Shaping a nanobody to a helical face of YgiN

Acidic side chains beside hydrophobic ones pose a chemical problem: a binder must cover the greasy surface without stripping water from charges it cannot pair. This site on the quinol monooxygenase YgiN from Novosphingobium is such a mixture, with aspartates, glutamines and leucines along helices and a proline-rich loop beside them. The binder is a 125-residue nanobody. All structures and binding effects described here are computed, not measured in a laboratory.

Target sequence: MQITAIVRLEVKPESMDAISATMREAIDVASAKPDCAMIDVTLAANDDPVMYLYEKWSSQDALDAHVASDFMQDLLGKLPGWLTAPPQVTIARTLQNEPVEG

Starting nanobody: QVQLQESGGGTVQPGGSLKLSCSAAPEITSSIYYMGWFRQAPGQEREFVAGISWRRGKTYYADSVKGRFTISRDNAMNAVYLQMNSVKAEDTAVYYCAALRNKYGVLWPELIDYWGQGTQVTVSS

Co-folded model of the target and the binder:
Amino acid sequence: MQITAIVRLEVKPESMDAISATMREAIDVASAKPDCAMIDVTLAANDDPVMYLYEKWSSQDALDAHVASDFMQDLLGKLPGWLTAPPQVTIARTLQNEPVEG
Amino acid sequence: QVQLQESGGGTVQPGGSLKLSCSAAPEITSSIYYMGWFRQAPGQEREFVAGISWRRGKTYYADSVKGRFTISRDNAMNAVYLQMNSVKAEDTAVYYCAALRNKYGVLWPELIDYWGQGTQVTVSS
Repeated sequence: MQITAIVRLEVKPESMDAISATMREAIDVASAKPDCAMIDVTLAANDDPVMYLYEKWSSQDALDAHVASDFMQDLLGKLPGWLTAPPQVTIARTLQNEPVEG
Repeated sequence: QVQLQESGGGTVQPGGSLKLSCSAAPEITSSIYYMGWFRQAPGQEREFVAGISWRRGKTYYADSVKGRFTISRDNAMNAVYLQMNSVKAEDTAVYYCAALRNKYGVLWPELIDYWGQGTQVTVSS
């Protein structure tokens, strides 16, 4: 089941350049994986130091494997030094035309 | 039951060095993704100091301590250390060891699964 990860990050203004560089690498890493249908990393439209990530993965298992990777674990390890608040993460699934039979 | 135990706090001169230790109970080490150090000065929030990924040994630092502090892990001792060099007055705080079990989480106070009781570091001239 395809899933969407929606992430909001409140960033220390002085860390925007560093996190942006890492996020450009994250786009390349995620996009190279067949299970990643989409990744979009955006900034707040105003001057607020806020990032939004929008990612689609073919399954929860695919996202779990990506998060467990060396690259992603290193990214998560860096976040405490870059953020002003804990990450806000929402996981959603694609609306389907027909319900899965239980 | 105590899951994390800090030691090594004390008084140190500005420019001096101090090494903090944190031992983790063996029963929790298989479930930990990150360990780290936080600190809290009077009237302030706990702030991130340094972190280490448990499996990979990758290290991370707050900007205020980069180049001065080093975090490390000893697999045999189930321990994490914080080597504090070139200490400054602003490093005076209670230092807390922390452990995080969630591979999706970050070392953030509200997300921490285990805390030590804290050890006082005082930088005094």

Numbering runs sequentially along each chain, with no antibody scheme. At the start, the nanobody's CDR1 and CDR2 face the target stretch from D70 to K78, while its CDR3 spans target D64 to P87. Every substitution is in the nanobody. Each candidate is made from, and compared with, the best design so far, called the template.

1. What does K58D do in CDR2? Prediction: affinity is essentially unchanged. The lysine only grazes target D74, and the aspartate puts a like charge near it. The position may be too peripheral in this pose for repulsion to matter. The starting design remains the template.

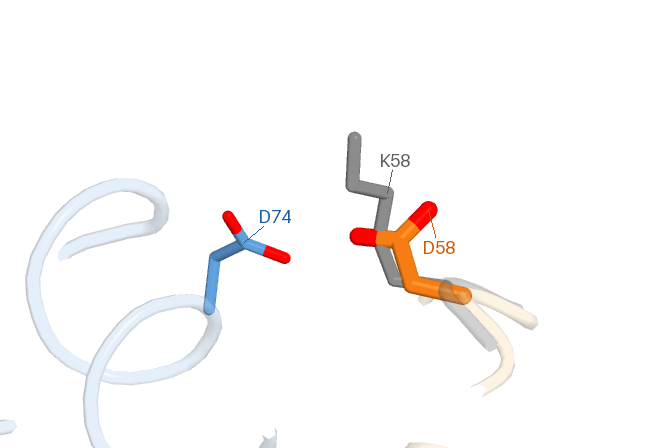
K58D beside target D74, with the old side chain gray, the new one orange and target residues blue. Throughout, dashed lines are the polar contacts of just the one model drawn; the discussion ignores those that don't recur across predictions.

2. How does K103P fare in CDR3? Prediction: affinity decreases sharply. The lysine's backbone hydrogen-bonds to target Q73, whereas proline merely brushes target D64, V67 and L76. Proline lacks an amide hydrogen and restricts the backbone, which may explain the lost bond. New packing of binder Y104 on target L63 does not compensate.

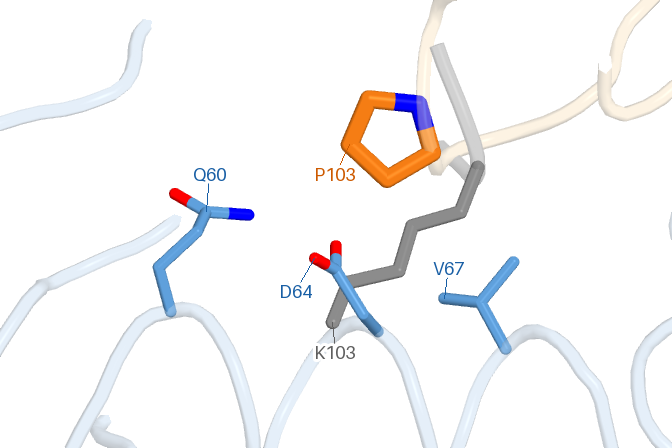
K103P near target Q60, D64 and V67, with the old binder overlaid on the new pose.

3. What follows from G105P, also in CDR3? Prediction: a large decrease in affinity, with no reliable bound arrangement. The glycine has only slight contact with target L76, so its value may lie in allowing a backbone shape that proline cannot adopt.

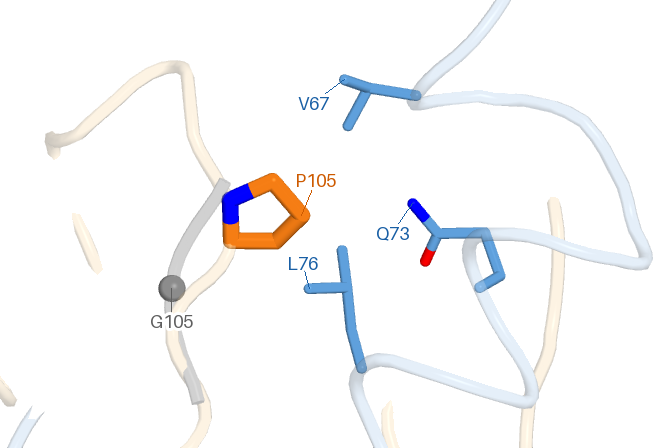
G105P with target V67, Q73 and L76.

4. What is the effect of Y34Q/Y104V, in CDR1 and CDR3? Prediction: affinity decreases. Binder Y34 hydrogen-bonds to target Q73 and rests on G77, while glutamine hardly reaches target L76 and G77. Valine at 104 keeps the contact with target V67 but loses the tyrosine's packing and hydrogen bond to D64. Either missing ring could be responsible.

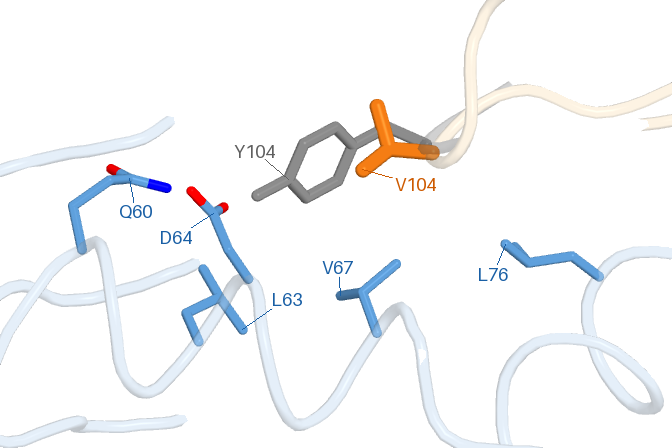
Y104V with target Q60, L63, D64, V67 and L76.

5. How does the complex respond to L107Y in CDR3? Prediction: affinity falls steeply, and no dependable pose emerges. The leucine makes only glancing contact with target P80, so the contacts do not explain the loss. A larger ring might disturb the loop between binder V106 and W108, both of which pack on the target.

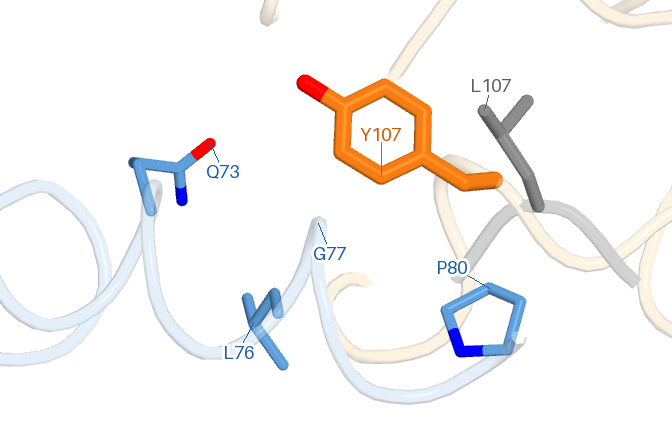
L107Y with target Q73, L76, G77 and P80.

6. What does R56F bring to CDR2? Prediction: affinity increases. The arginine's salt bridge to target D70 gives way to a ring lying on target A68 and Q73. Binder S53 and Y60 gain hydrogen bonds to that glutamine, and binder K103 packs on target D64. In exchange, binder Y34 loses its grip on the target's Q73 backbone and G77, and framework F48 leaves target P80. An exposed salt bridge competes with water, so burying a ring may be worth more. This candidate becomes the template.

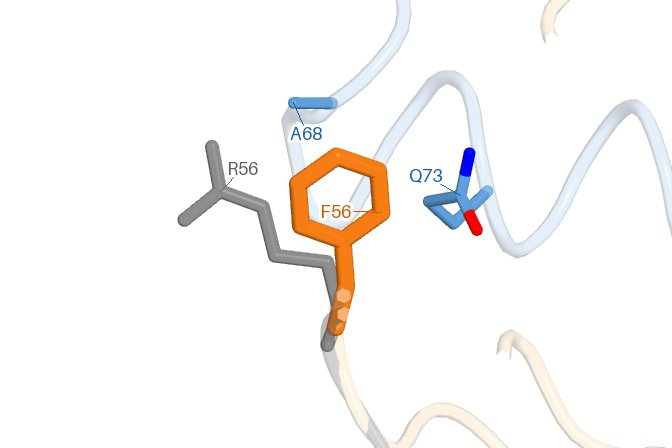
R56F beside target A68 and Q73, with the old binder overlaid on the new pose.

7. What happens with K58N/Y60K in CDR2? Prediction: affinity decreases greatly. In this template binder K58 forms a salt bridge with target D74, which asparagine gives up, retaining only packing on Q73. Lysine at 60 lies against target D74 and G77 but lacks the tyrosine's hydrogen bonds to Q73. The two losses cannot be weighed separately.

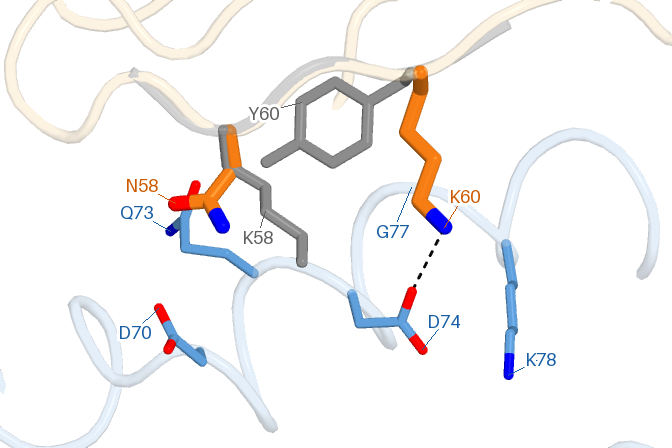
K58N/Y60K with target D70, Q73, D74, G77 and K78.

8. How does S53P/V106L, in CDR2 and CDR3, compare? Prediction: affinity is far lower, and the binding arrangement becomes uncertain. Proline removes the serine hydroxyl that can bond to target Q73. Leucine adds bulk where valine nestles among target L76, L79, P80 and P87. Either change could unsettle the complex.

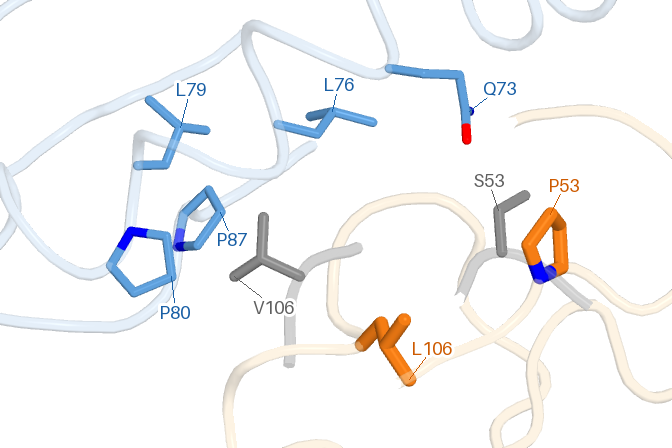
S53P/V106L with target Q73, L76, L79, P80 and P87.

9. What comes of L111Y in CDR3? Prediction: a steep decrease in affinity. The leucine packs on target P86, but with tyrosine no convincing pose is found. Aromatic rings often stack well on proline, though there may be too little room here.

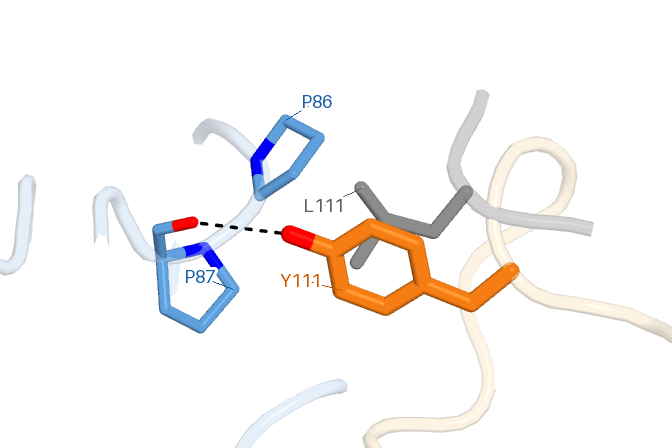
L111Y with target P86 and P87.

10. What does Y60W/L107Q do, in CDR2 and CDR3? Prediction: affinity drops substantially. Tryptophan covers target Q73 and G77 without the tyrosine's hydrogen bonds to Q73. Glutamine at 107, like leucine, only skims target P80. The lost bonds are one possible cause, and a polar residue disturbing CDR3 is another.

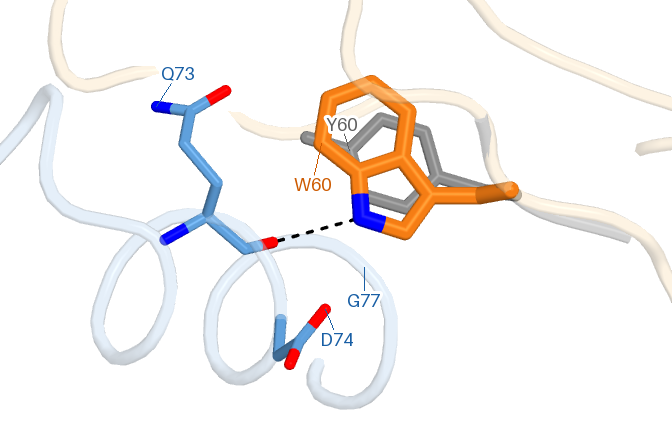
Y60W with target Q73, D74 and G77.

11. What is the result of L111Q in CDR3? Prediction: affinity decreases, though less than with tyrosine. Glutamine keeps the packing on target P86 and adds a hydrogen bond to the backbone of P87, so the contacts alone do not account for the decline. Together the two variants suggest that leucine's size and nonpolar character both matter.

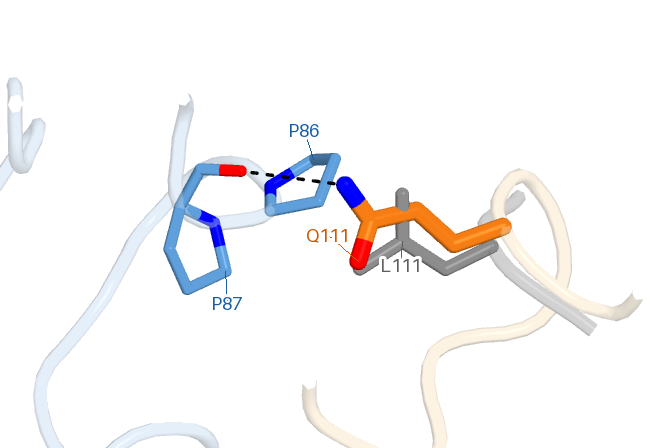
L111Q with target P86 and P87.

12. How does K103Y/G105V play out in CDR3? Prediction: there is a large decrease in affinity and no trustworthy pose. Tyrosine removes the salt bridge that binder K103 makes with target D64 in this template. Valine puts a branched side chain where glycine passes near target L76. The result fits a need for glycine but does not isolate it.

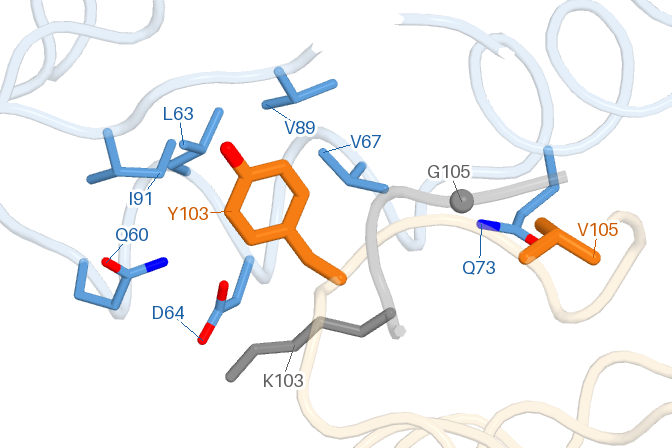
K103Y/G105V with target Q60, L63, D64, V67, Q73, V89 and I91.

13. What does K103P do on the template carrying R56F? Prediction: affinity again decreases sharply, this time with the pose unresolved. The lysine's packing and salt bridge with target D64 are given up. Since proline is also costly in the starting design, which lacks that bridge, backbone restriction is the likelier shared cause.

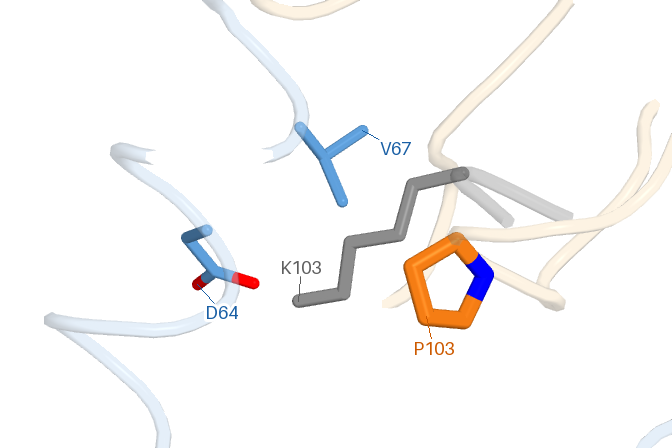
K103P with target D64 and V67.

14. What follows from S53N/K58H in CDR2? Prediction: affinity increases. Asparagine preserves the serine's hydrogen bond to target Q73. Histidine trades the salt bridge with target D74 for packing on it and a hydrogen bond to D70. Binder Y33 and Y34 close in on target Q73, while binder F56 leaves target A68, binder Y60 loses its bond to the Q73 backbone, and binder K103 loses its salt bridge. A closer fit around the glutamine may explain the gain, which belongs to the pair. Both substitutions enter the template.

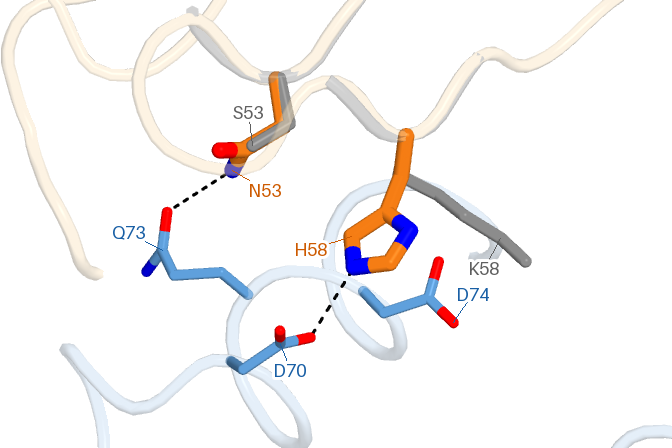
S53N/K58H with target D70, Q73 and D74, the old binder overlaid on the new pose.

15. What is the effect of Y34L in CDR1? Prediction: a large decrease in affinity. The tyrosine packs on target Q73, L76 and G77 and hydrogen-bonds to Q73 and G77, whereas leucine holds no lasting contact. The pose shifts: binder F56 slides from target S69 and D70 to A68, and binder K103 regains its salt bridge. Leucine seems unable to fill the ring's place.

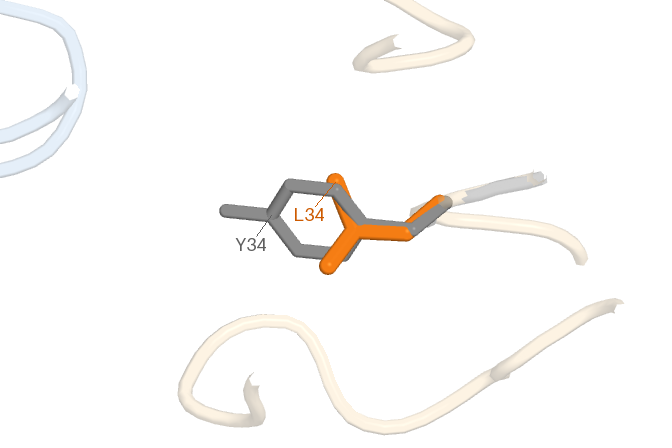
Y34L, with the old binder overlaid on the new pose and no target residue near enough to draw.

16. What is the effect of Y34F at the same position? Prediction: affinity increases. Phenylalanine keeps the packing on target Q73, L76 and G77 without the hydrogen bonds. Binder Y33 loses packing on target Q73, as does binder K103 on target D64 and A68. Set beside leucine, this suggests that the flat ring matters, while the hydroxyl may not repay the cost of leaving water. Y34F is carried forward.

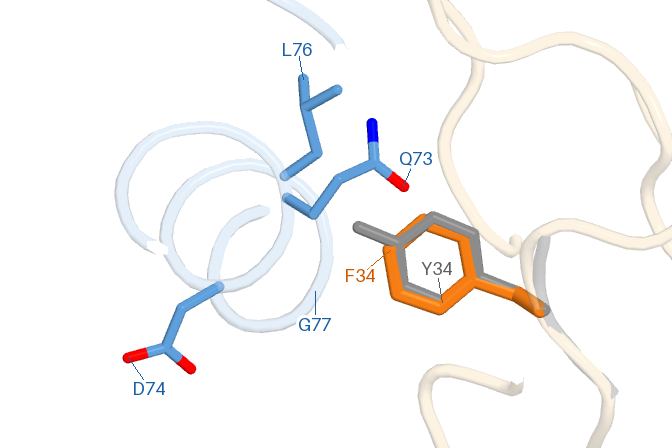
Y34F with target Q73, D74, L76 and G77.

17. How does V106L fare by itself in CDR3? Prediction: affinity decreases greatly. Leucine still meets target L76, L79 and P87 but loses P80, and binder F34 no longer packs on target L76. The longer side chain probably props apart a hydrophobic patch that valine fits closely.

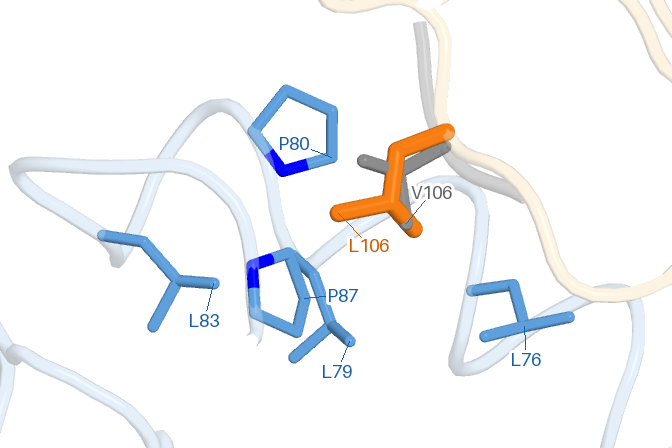
V106L with target L76, L79, P80, L83 and P87.

18. What happens with F34P/Y104F, in CDR1 and CDR3? Prediction: affinity is much reduced. Proline sustains none of the ring's contacts with target Q73, L76 and G77. Phenylalanine at 104 keeps only target V67, losing hydrogen bonds to Q60 and D64 and packing on L63 and D64. The hydroxyl looks useful there, but its share of the loss is unknown.

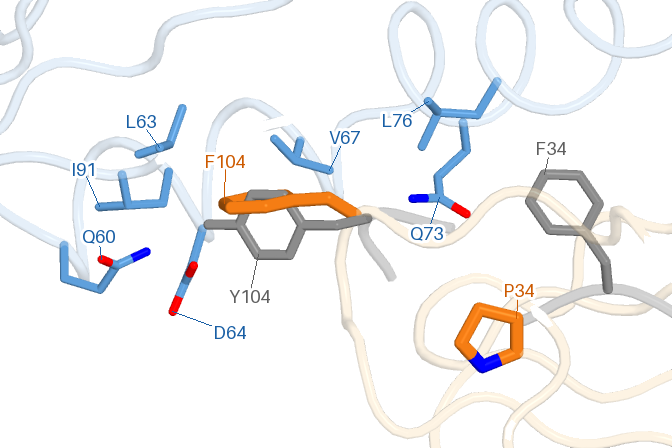
F34P/Y104F with target Q60, L63, D64, V67, Q73, L76 and I91.

19. What does Y33L do in CDR1? Prediction: affinity stays about level. Both residues sit at the fringe of target Q73. Binder K103 swaps its backbone bond to that glutamine for a salt bridge with target D64, and binder Y104 gains packing on target V89 while losing it on D64. These exchanges may cancel, and the template is unchanged.

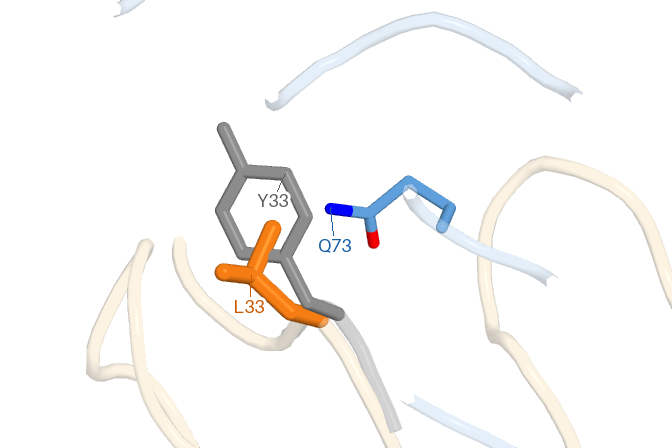
Y33L beside target Q73.

The best design overall is candidate 16, carrying Y34F/S53N/R56F/K58H. Its predicted affinity is far above that of the start, and its interface is modelled with confidence.

Final nanobody: QVQLQESGGGTVQPGGSLKLSCSAAPEITSSIYFMGWFRQAPGQEREFVAGINWRFGHTYYADSVKGRFTISRDNAMNAVYLQMNSVKAEDTAVYYCAALRNKYGVLWPELIDYWGQGTQVTVSS

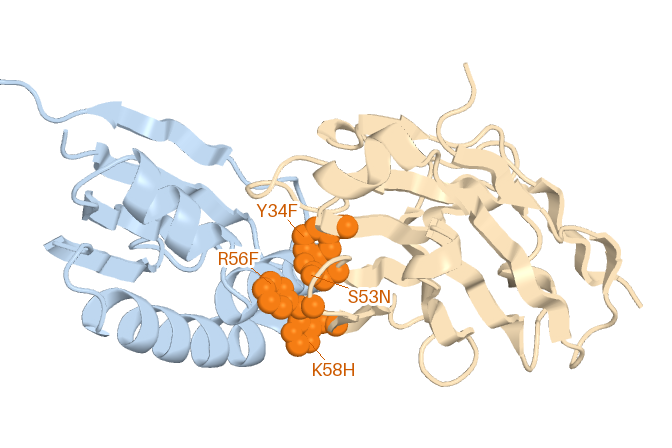
The final complex, with the target pale blue, the binder pale orange and side chains that differ from the start shown as orange spheres.

What does this target want from a binder? The predictions favor aromatic rings laid along its helical face: phenylalanine at binder position 34 over target Q73, L76 and G77, and another at 56 over target S69, D70 and Q73. Beside them they favor hydrogen-bonding partners, with binder N53 reaching target Q73, H58 reaching D70 and Y60 reaching D74. The final interface has no salt bridge, despite the site's aspartates.

In CDR3, the predictions favor the original residues. Binder K103 offers its backbone to target Q73, and Y104 combines packing with hydrogen bonds to target Q60 and D64. A compact valine at 106 fits among target L76, L79, P80 and P87. Binder W108, never varied, covers target P80 and L83 through P86.

The computed results argue against proline at binder positions 103 and 105, leucine at 34 or 106, tyrosine at 107 or 111, and glutamine at 111. Binder position 33 tolerates leucine, but slight contact is no guarantee of freedom: binder G105 and L107 scarcely meet the target, yet the predictions favor keeping both.